Scientist: The target is a bacterial MoaD/ThiS family protein.

Target sequence: MKVLLNHPVRELDIPGPKRVKDLLQELALLPESVLVVRGDDLVTEDDTLRDNDRVEIRPVMSGGQGKSGRLGGRRVGRV

Starting minibinder: SEELREIEEVAEILIEILSPYTIETYAKEYEILKNKITEKAARQVRRTIMAPIRHNLSPEDAREIMSKIRRLERKLGRARVVLMILKLLKEAQ

Predicted starting complex, target first:
């Protein structure tokens, strides 16, 4: 199966069938840090990926720069 | 409603801390999940929501927001809370 990764963008060729959780473990990725997409569908860690699947692993990324609007200084909650 | 206001607060925080790329990813997932979300998918998405909250906010602020999410889940169920958050992320882009 073709596995597209981001940051950096790269493509891997990984044999299926394979569970999503096993794929993430092989790539040393935490399930909480990524969304795994097969075609246009979110798949979960128990789903099985097959050789003909196009798989994208999208990291959950922060913008990193907070932040004028930290929690204690809400900008919009003023009523 | 109070629940909607609390969901809006959570979404605003996520918009501030998540990259535009991740916001777009969640927006696409809302369109897919809105009619067919399972408890498994809800747990997976929730996991990806909770991690950036823990990592980008002070411990005190993170606890407050995570506690708010848990209270909402007890009232509305995890799947509905997750979908409401995703809907607001979609509407923000």
């Amino acid at each position: 199966m073709k596995v597209l990764l981001n940051h950096p963008v790269r493509e891997l060729d990984i044999p299926g069938p394979k569970r999503v959780k096993d794929l993430l473990q092989e790539l040393a990725l935490l399930p909480e840090s990524v969304l795994v997409v097969r075609g246009d569908d979110l798949v979960t860690e128990d789903d099985t990926l097959r050789d003909n699947d196009r798989v994208e692993i999208r990291p959950v990324m922060s913008g990193g720069q907070g932040k004028s609007g930290r929690l204690g200084g809400r900008r919009v909650g003023r009523v | 409603s109070e629940e909607l206001r609390e969901i809006e607060e959570v979404a605003e925080i996520l918009i501030e801390i998540l990259s535009p790329y991740t916001i777009e990813t969640y927006a696409k997932e809302y369109e897919i999940l809105k009619n067919k979300i399972t408890e498994k998918a809800a747990r997976q998405v929730r996991r990806t929501i909770m991690a950036p909250i823990r990592h980008n906010l002070s411990p005190e602020d993170a606890r407050e927001i995570m506690s708010k999410i848990r209270r909402l889940e007890r009232k509305l169920g995890r799947a509905r809370v997750v979908l409401m958050i995703l809907k607001l992320l979609k509407e923000a882009q």

Colleague: Every structure and outcome here comes from a computed prediction, and none has been confirmed by experiment.

Scientist: The first candidate changes the binder from S to G at position 19 and T to K at position 22. What happens?

Colleague: Both original residues hydrogen-bond to the backbone of target M61, and T22 also rests against target V60. The candidate scores far below the starting design, which remains the parent. No reliable binding arrangement emerges. Glycine may loosen the loop, or lysine may fit poorly where threonine sat, but the effects cannot be separated.

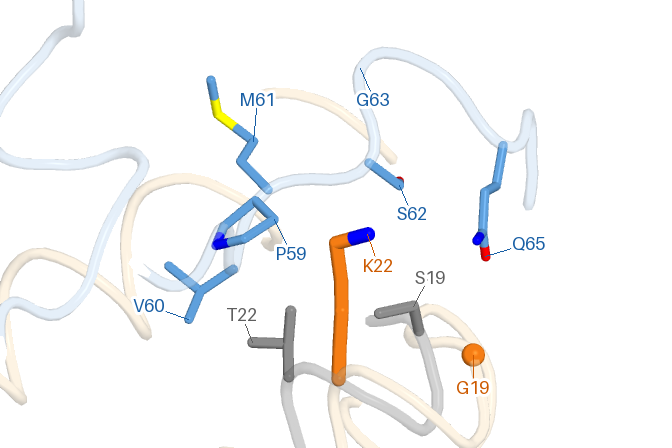
S to G at 19 and T to K at 22 near target V60 and M61, with old side chains gray, new ones orange and target residues blue. Here and below, any dashes link polar atoms that lie close in one sampled model; the discussion ignores those that don't recur across predictions.

Scientist: What about A to Q at position 41 with Q to K at position 44, both in helix 3?

Colleague: Binder A41 only grazes target T44, while Q44 hydrogen-bonds to the backbone of target P31. This pair is predicted to bind far better and becomes the parent. Q41 lies against target L42 and bonds to its backbone. K44 reaches the backbones of target P31 and V34, leans on L35 and forms a salt bridge with E45. These additions plausibly outweigh a lost bridge between binder K36 and target D41, though neither edit can take the credit alone.

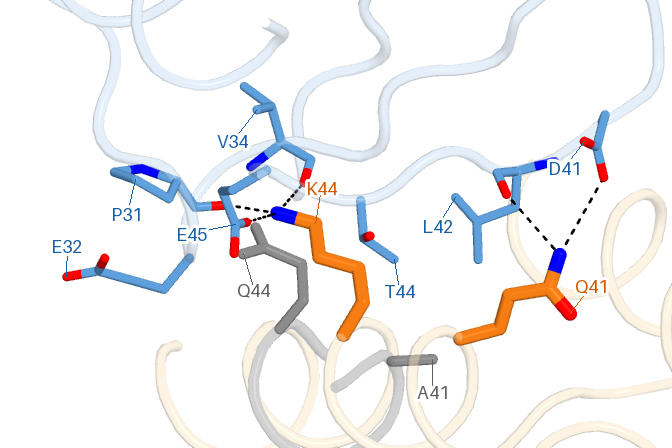
A to Q at 41 and Q to K at 44, with target P31, V34, L42 and E45.

Scientist: How does M to E at position 66 fare on that parent?

Colleague: M66, in helix 4, has no lasting contact with the target. The modelled interface deteriorates, so methionine stays. Glutamate makes no steady contact either, but the binder shifts, and its I17 and S19 lose backbone hydrogen bonds to target G63 and M61. The effect seems indirect, and the contacts don't establish its cause.

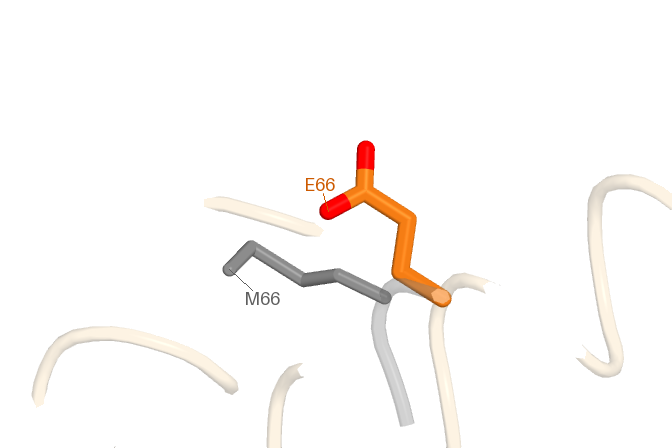
M to E at 66, with no target residue near enough to draw.

Scientist: And L to V at position 33, in helix 2?

Colleague: L33 just brushes target L42. Valine underperforms in silico and is dropped. It does settle against L42, while binder I32 trades target D40 for V37 and D41. These contacts offer no clear explanation, and they show that gaining a contact need not help overall.

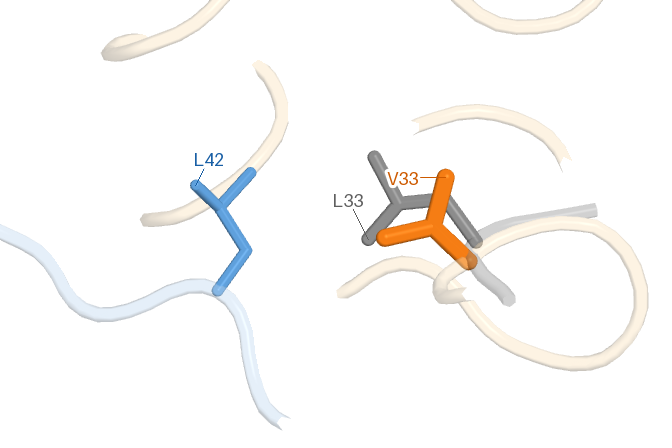
L to V at 33 beside target L42.

Scientist: Suppose L to Q at position 18 comes with R to A at position 47.

Colleague: Loop residue L18 skims the target from V60 to G63. R47, in helix 3, lies against target E32 and forms a salt bridge with E45. The candidate is predicted to bind far worse, and neither edit is kept. Q18 gains a hydrogen bond to the backbone of target V60, but A47 hardly reaches E32 and cannot pair with E45. Removing a positive charge from this acidic patch is a likely cost, although the loop edit may contribute.

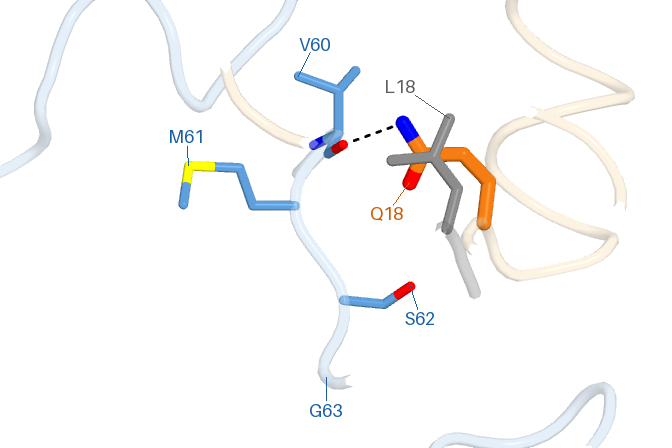
L to Q at 18 alongside target V60, M61, S62 and G63.

Scientist: What does Q to Y at position 41 do?

Colleague: Q41 sits against target L42 and hydrogen-bonds to its backbone. Tyrosine scores far below the parent, so glutamine stays. The predicted complex is too uncertain for contacts to be read. A bulky, rigid ring may be unable to reproduce glutamine's bond in the available space.

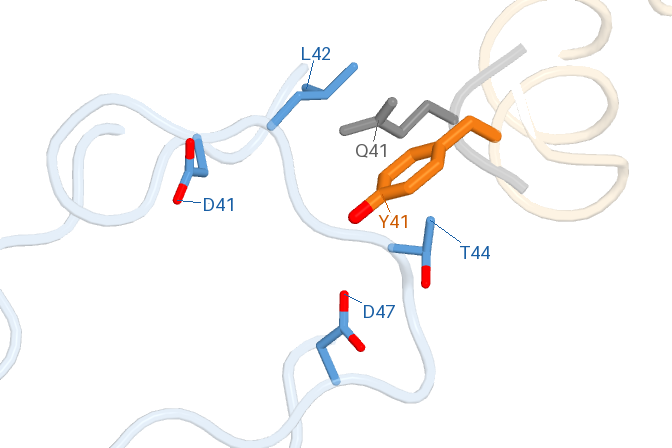
Q to Y at 41, with target D41, L42, T44 and D47.

Scientist: How about P to A at position 52, also in helix 3?

Colleague: P52 rests on target V60. The modelled interface improves, making this the new parent. A52 meets target M61 as the binder shifts, and binder T25 and Y26 now cover V60. Alanine suits a helix better than proline, which may allow a more favorable seating. The backbone bonds from binder I17 and S19 disappear here too, so they are evidently dispensable in this arrangement.

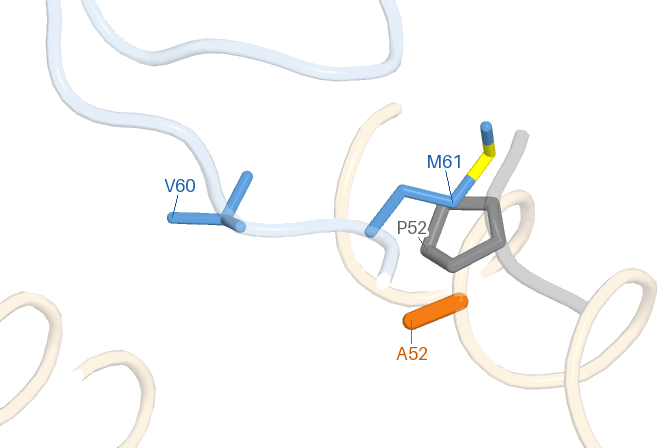
P to A at 52 near target V60 and M61.

Scientist: What follows from Y to E at position 21, in helix 2?

Colleague: Y21 hydrogen-bonds to target N6 and lies against both N6 and P59. The candidate scores about level with the parent, which is retained. E21 has no persistent target contact, suggesting that the tyrosine's interactions add little.

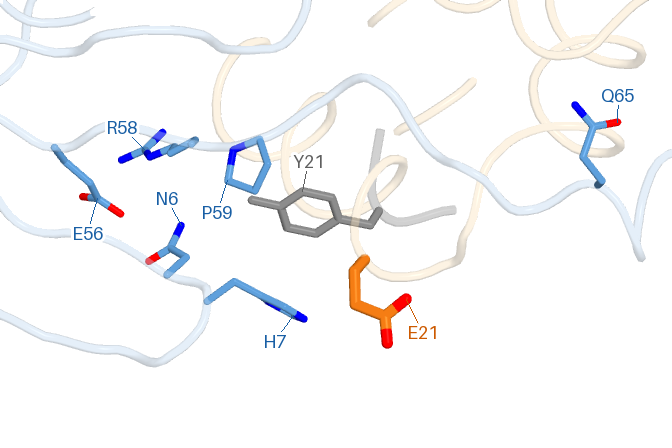
Y to E at 21, with target N6, H7, R58 and P59.

Scientist: And Q to K at position 41?

Colleague: In this parent, binder Q41 hydrogen-bonds to target D41 and to the backbone of L42, which it also rests on. Lysine is predicted to bind worse and is set aside. It still touches L42 and forms a salt bridge with D41, but the backbone bond is gone. Together with the tyrosine result, this suggests that the fit of glutamine's amide matters more than bulk or complementary charge.

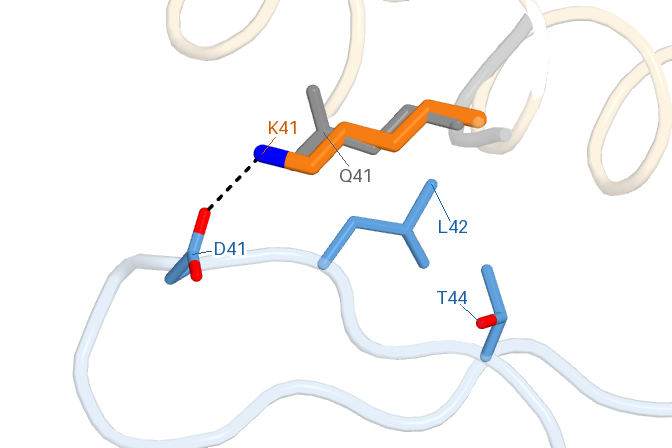
Q to K at 41 beside target D41, L42 and T44.

Scientist: Take Y to I at position 26 with E to Q at position 29, both in helix 2.

Colleague: Y26 covers target L35 and V60, while E29 touches L35 and forms a salt bridge with target R58. The modelled interface deteriorates sharply, and the parent stands. I26 scarcely reaches either hydrophobic residue. Q29 keeps L35 but loses the bridge, and binder K28 comes close to the similarly charged R58. Losing the ring's broad surface is a plausible cause, though this pair doesn't isolate it.

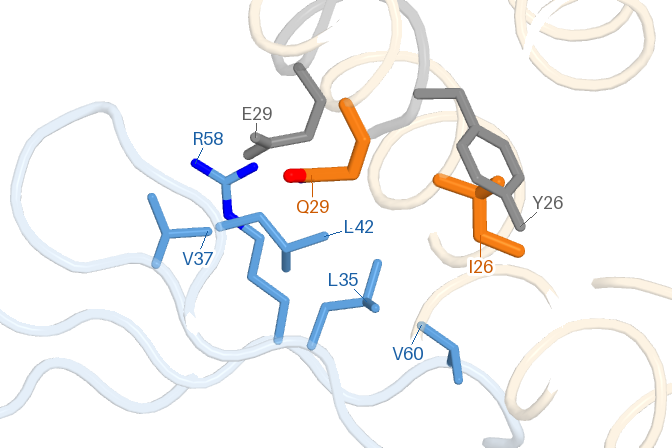
Y to I at 26 and E to Q at 29, with target L35, R58 and V60.

Scientist: What about E to D at position 16, in helix 1?

Colleague: E16 makes only glancing contact with target V76. Predicted binding is essentially unchanged, and the edit isn't carried forward. The shorter aspartate finds no steady partner, and a new contact between binder I65 and target L71 brings no evident benefit.

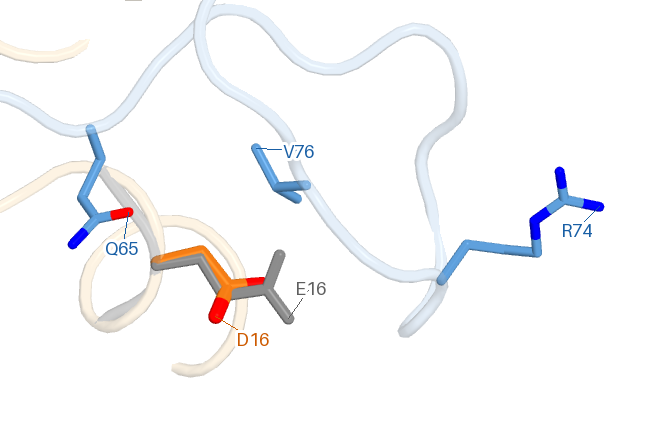
E to D at 16, with the old binder overlaid on the new pose, near target Q65, R74 and V76.

Scientist: How does E to I at position 29 compare with the parent?

Colleague: E29 has its salt bridge to target R58 and its contact with L35. Isoleucine outperforms it in silico and joins the parent. I29 touches both target L35 and L42, while binder Y21, T25 and K28 pick up contacts with R58. A nonpolar side chain probably suits those leucines better than a carboxylate does. Since the bridge can be given up, the earlier paired result points more toward the loss of Y26, without proving it.

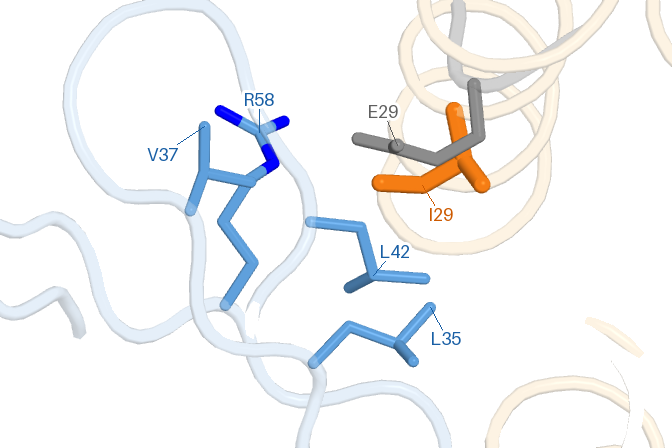
E to I at 29 among target L35, V37, L42 and R58.

Scientist: In helix 1, what comes of I to W at position 13 plus E to Q at position 16?

Colleague: I13 lightly touches target R70, and E16 has no stable partner. The candidate scores about the same, so the parent is unchanged. W13 leans on target L71, while Q16 stays free. This glycine-rich end of the target may be too mobile to reward a larger side chain.

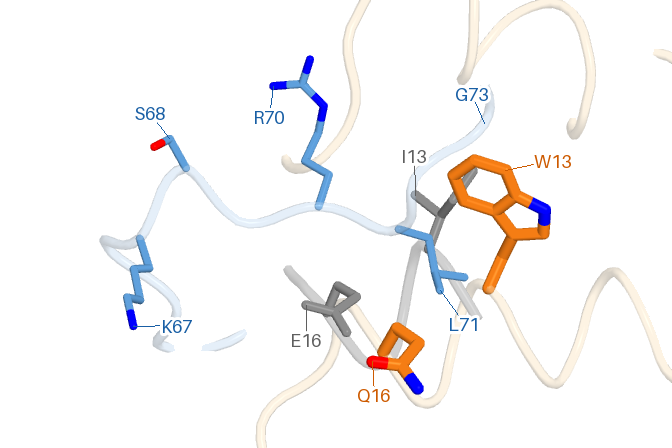
I to W at 13 and E to Q at 16, with target R70 and L71.

Scientist: And D to L at position 61, in helix 4?

Colleague: Binder D61 doesn't consistently reach the target. The modelled interface is neither better nor worse, and aspartate is kept. Leucine meets target V76, while binder K28 stops resting on target R58. These changes may offset each other, or both may be minor.

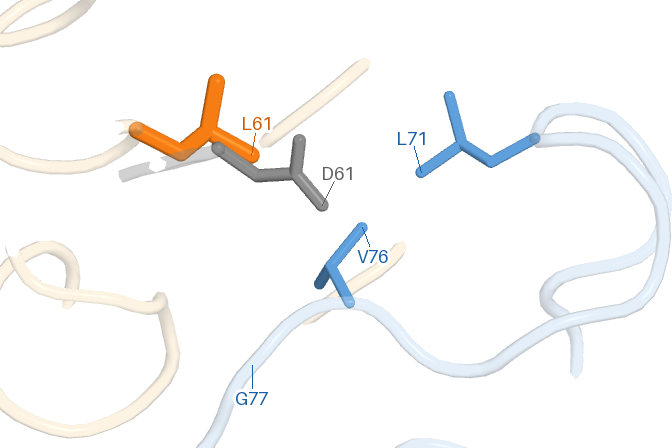
D to L at 61 near target L71, V76 and G77.

Scientist: What happens with I to M at position 32?

Colleague: I32, in helix 2, sits against target V37, D40 and D41. Methionine performs comparably in silico and isn't adopted. It touches the same residues, so this spot seems to accept either a branched or a flexible nonpolar side chain.

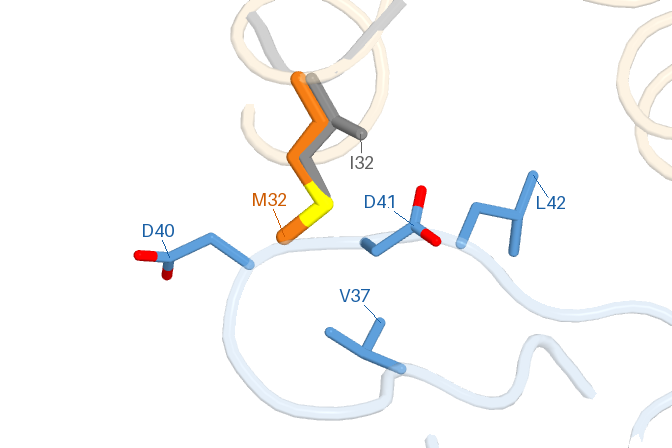
I to M at 32 beside target V37, D40, D41 and L42.

Scientist: What does Y to E at position 21 do on the current parent?

Colleague: Y21 now touches target R58 as well as N6 and P59, and still hydrogen-bonds to N6. Again the candidate scores roughly even, and tyrosine remains. E21 hydrogen-bonds to target H7 instead. Similar results on two parents suggest a tolerant position.

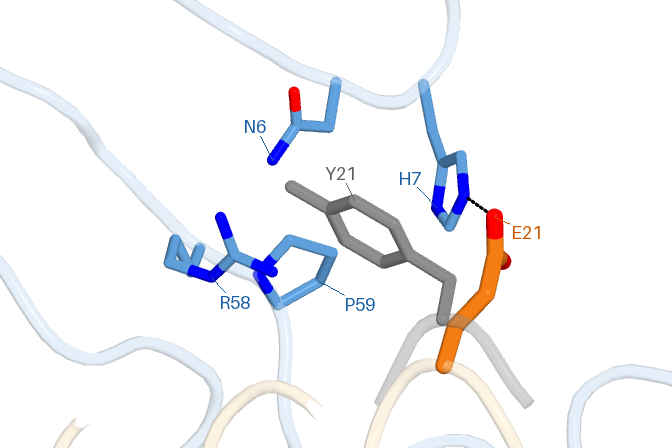
Y to E at 21 near target N6, H7, R58 and P59.

Scientist: How about E to Q at position 12 with I to T at position 65?

Colleague: Neither E12 in helix 1 nor I65 in helix 4 holds a steady target contact in this parent. The candidate is predicted to bind about as well, and neither edit is retained. The replacements also stay clear of the target, which probably explains the tie, although binder I17 gains a contact with target V76.

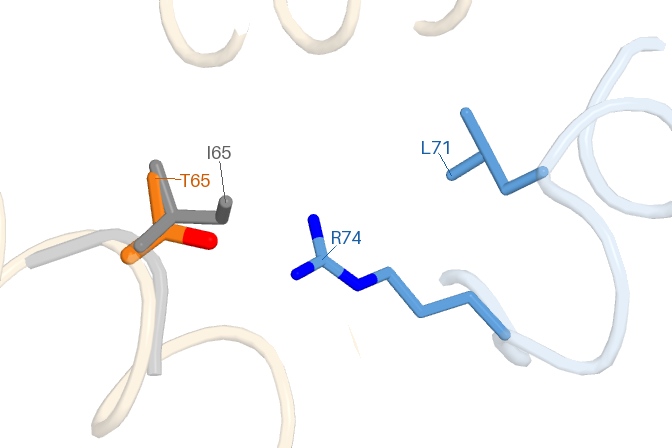
I to T at 65, with target L71 and R74.

Scientist: And S to P at position 58?

Colleague: Binder S58 lies in the loop between helices 3 and 4, without a regular target partner. The modelled interface holds steady, and serine stays. Proline adds no lasting contact, and the loop apparently tolerates its rigidity.

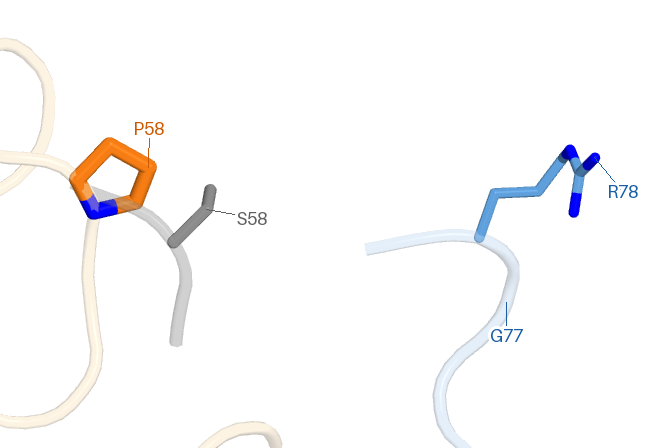
S to P at 58 near target G77 and R78.

Scientist: Which design comes out best overall?

Colleague: It carries E to I at position 29, A to Q at position 41, Q to K at position 44 and P to A at position 52. It is predicted to bind far better than the start, with a confidently modelled interface.

Final sequence: SEELREIEEVAEILIEILSPYTIETYAKIYEILKNKITEKQARKVRRTIMAAIRHNLSPEDAREIMSKIRRLERKLGRARVVLMILKLLKEAQ

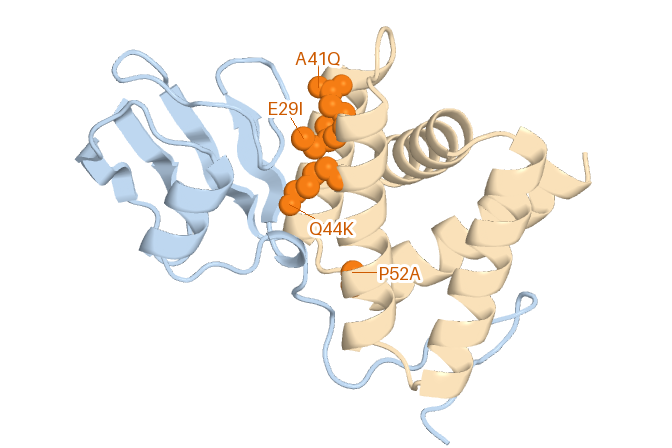
The whole final complex, with the target pale blue, the binder pale orange and side chains that differ from the start as orange spheres.

Scientist: So what does this target want from a binder?

Colleague: The predictions favor an interface carried by binder helices 2 and 3. The target's hydrophobic L35, V37, L42 and V60 are well served by an aromatic residue at binder position 26, nonpolar side chains at 29 and 32, and leucine rather than valine at 33, with T22, T25 and T48 adding cover.

Around that patch, they favor glutamine at 41 to bond with the backbone of target L42, lysine at 44 to reach the backbones of target P31 and V34, and arginine at 47 facing the target's acidic E32 and E45. The evidence for 22, 26, 44 and 47 comes only from paired edits. At 52, alanine is preferred to proline.

The predictions argue against tyrosine or lysine at 41, glutamate at 66, and the combinations that put lysine at 22, shrink Y26 or remove the charge of R47. Extra contacts with the target's tail around L71 and V76 bring no predicted gain.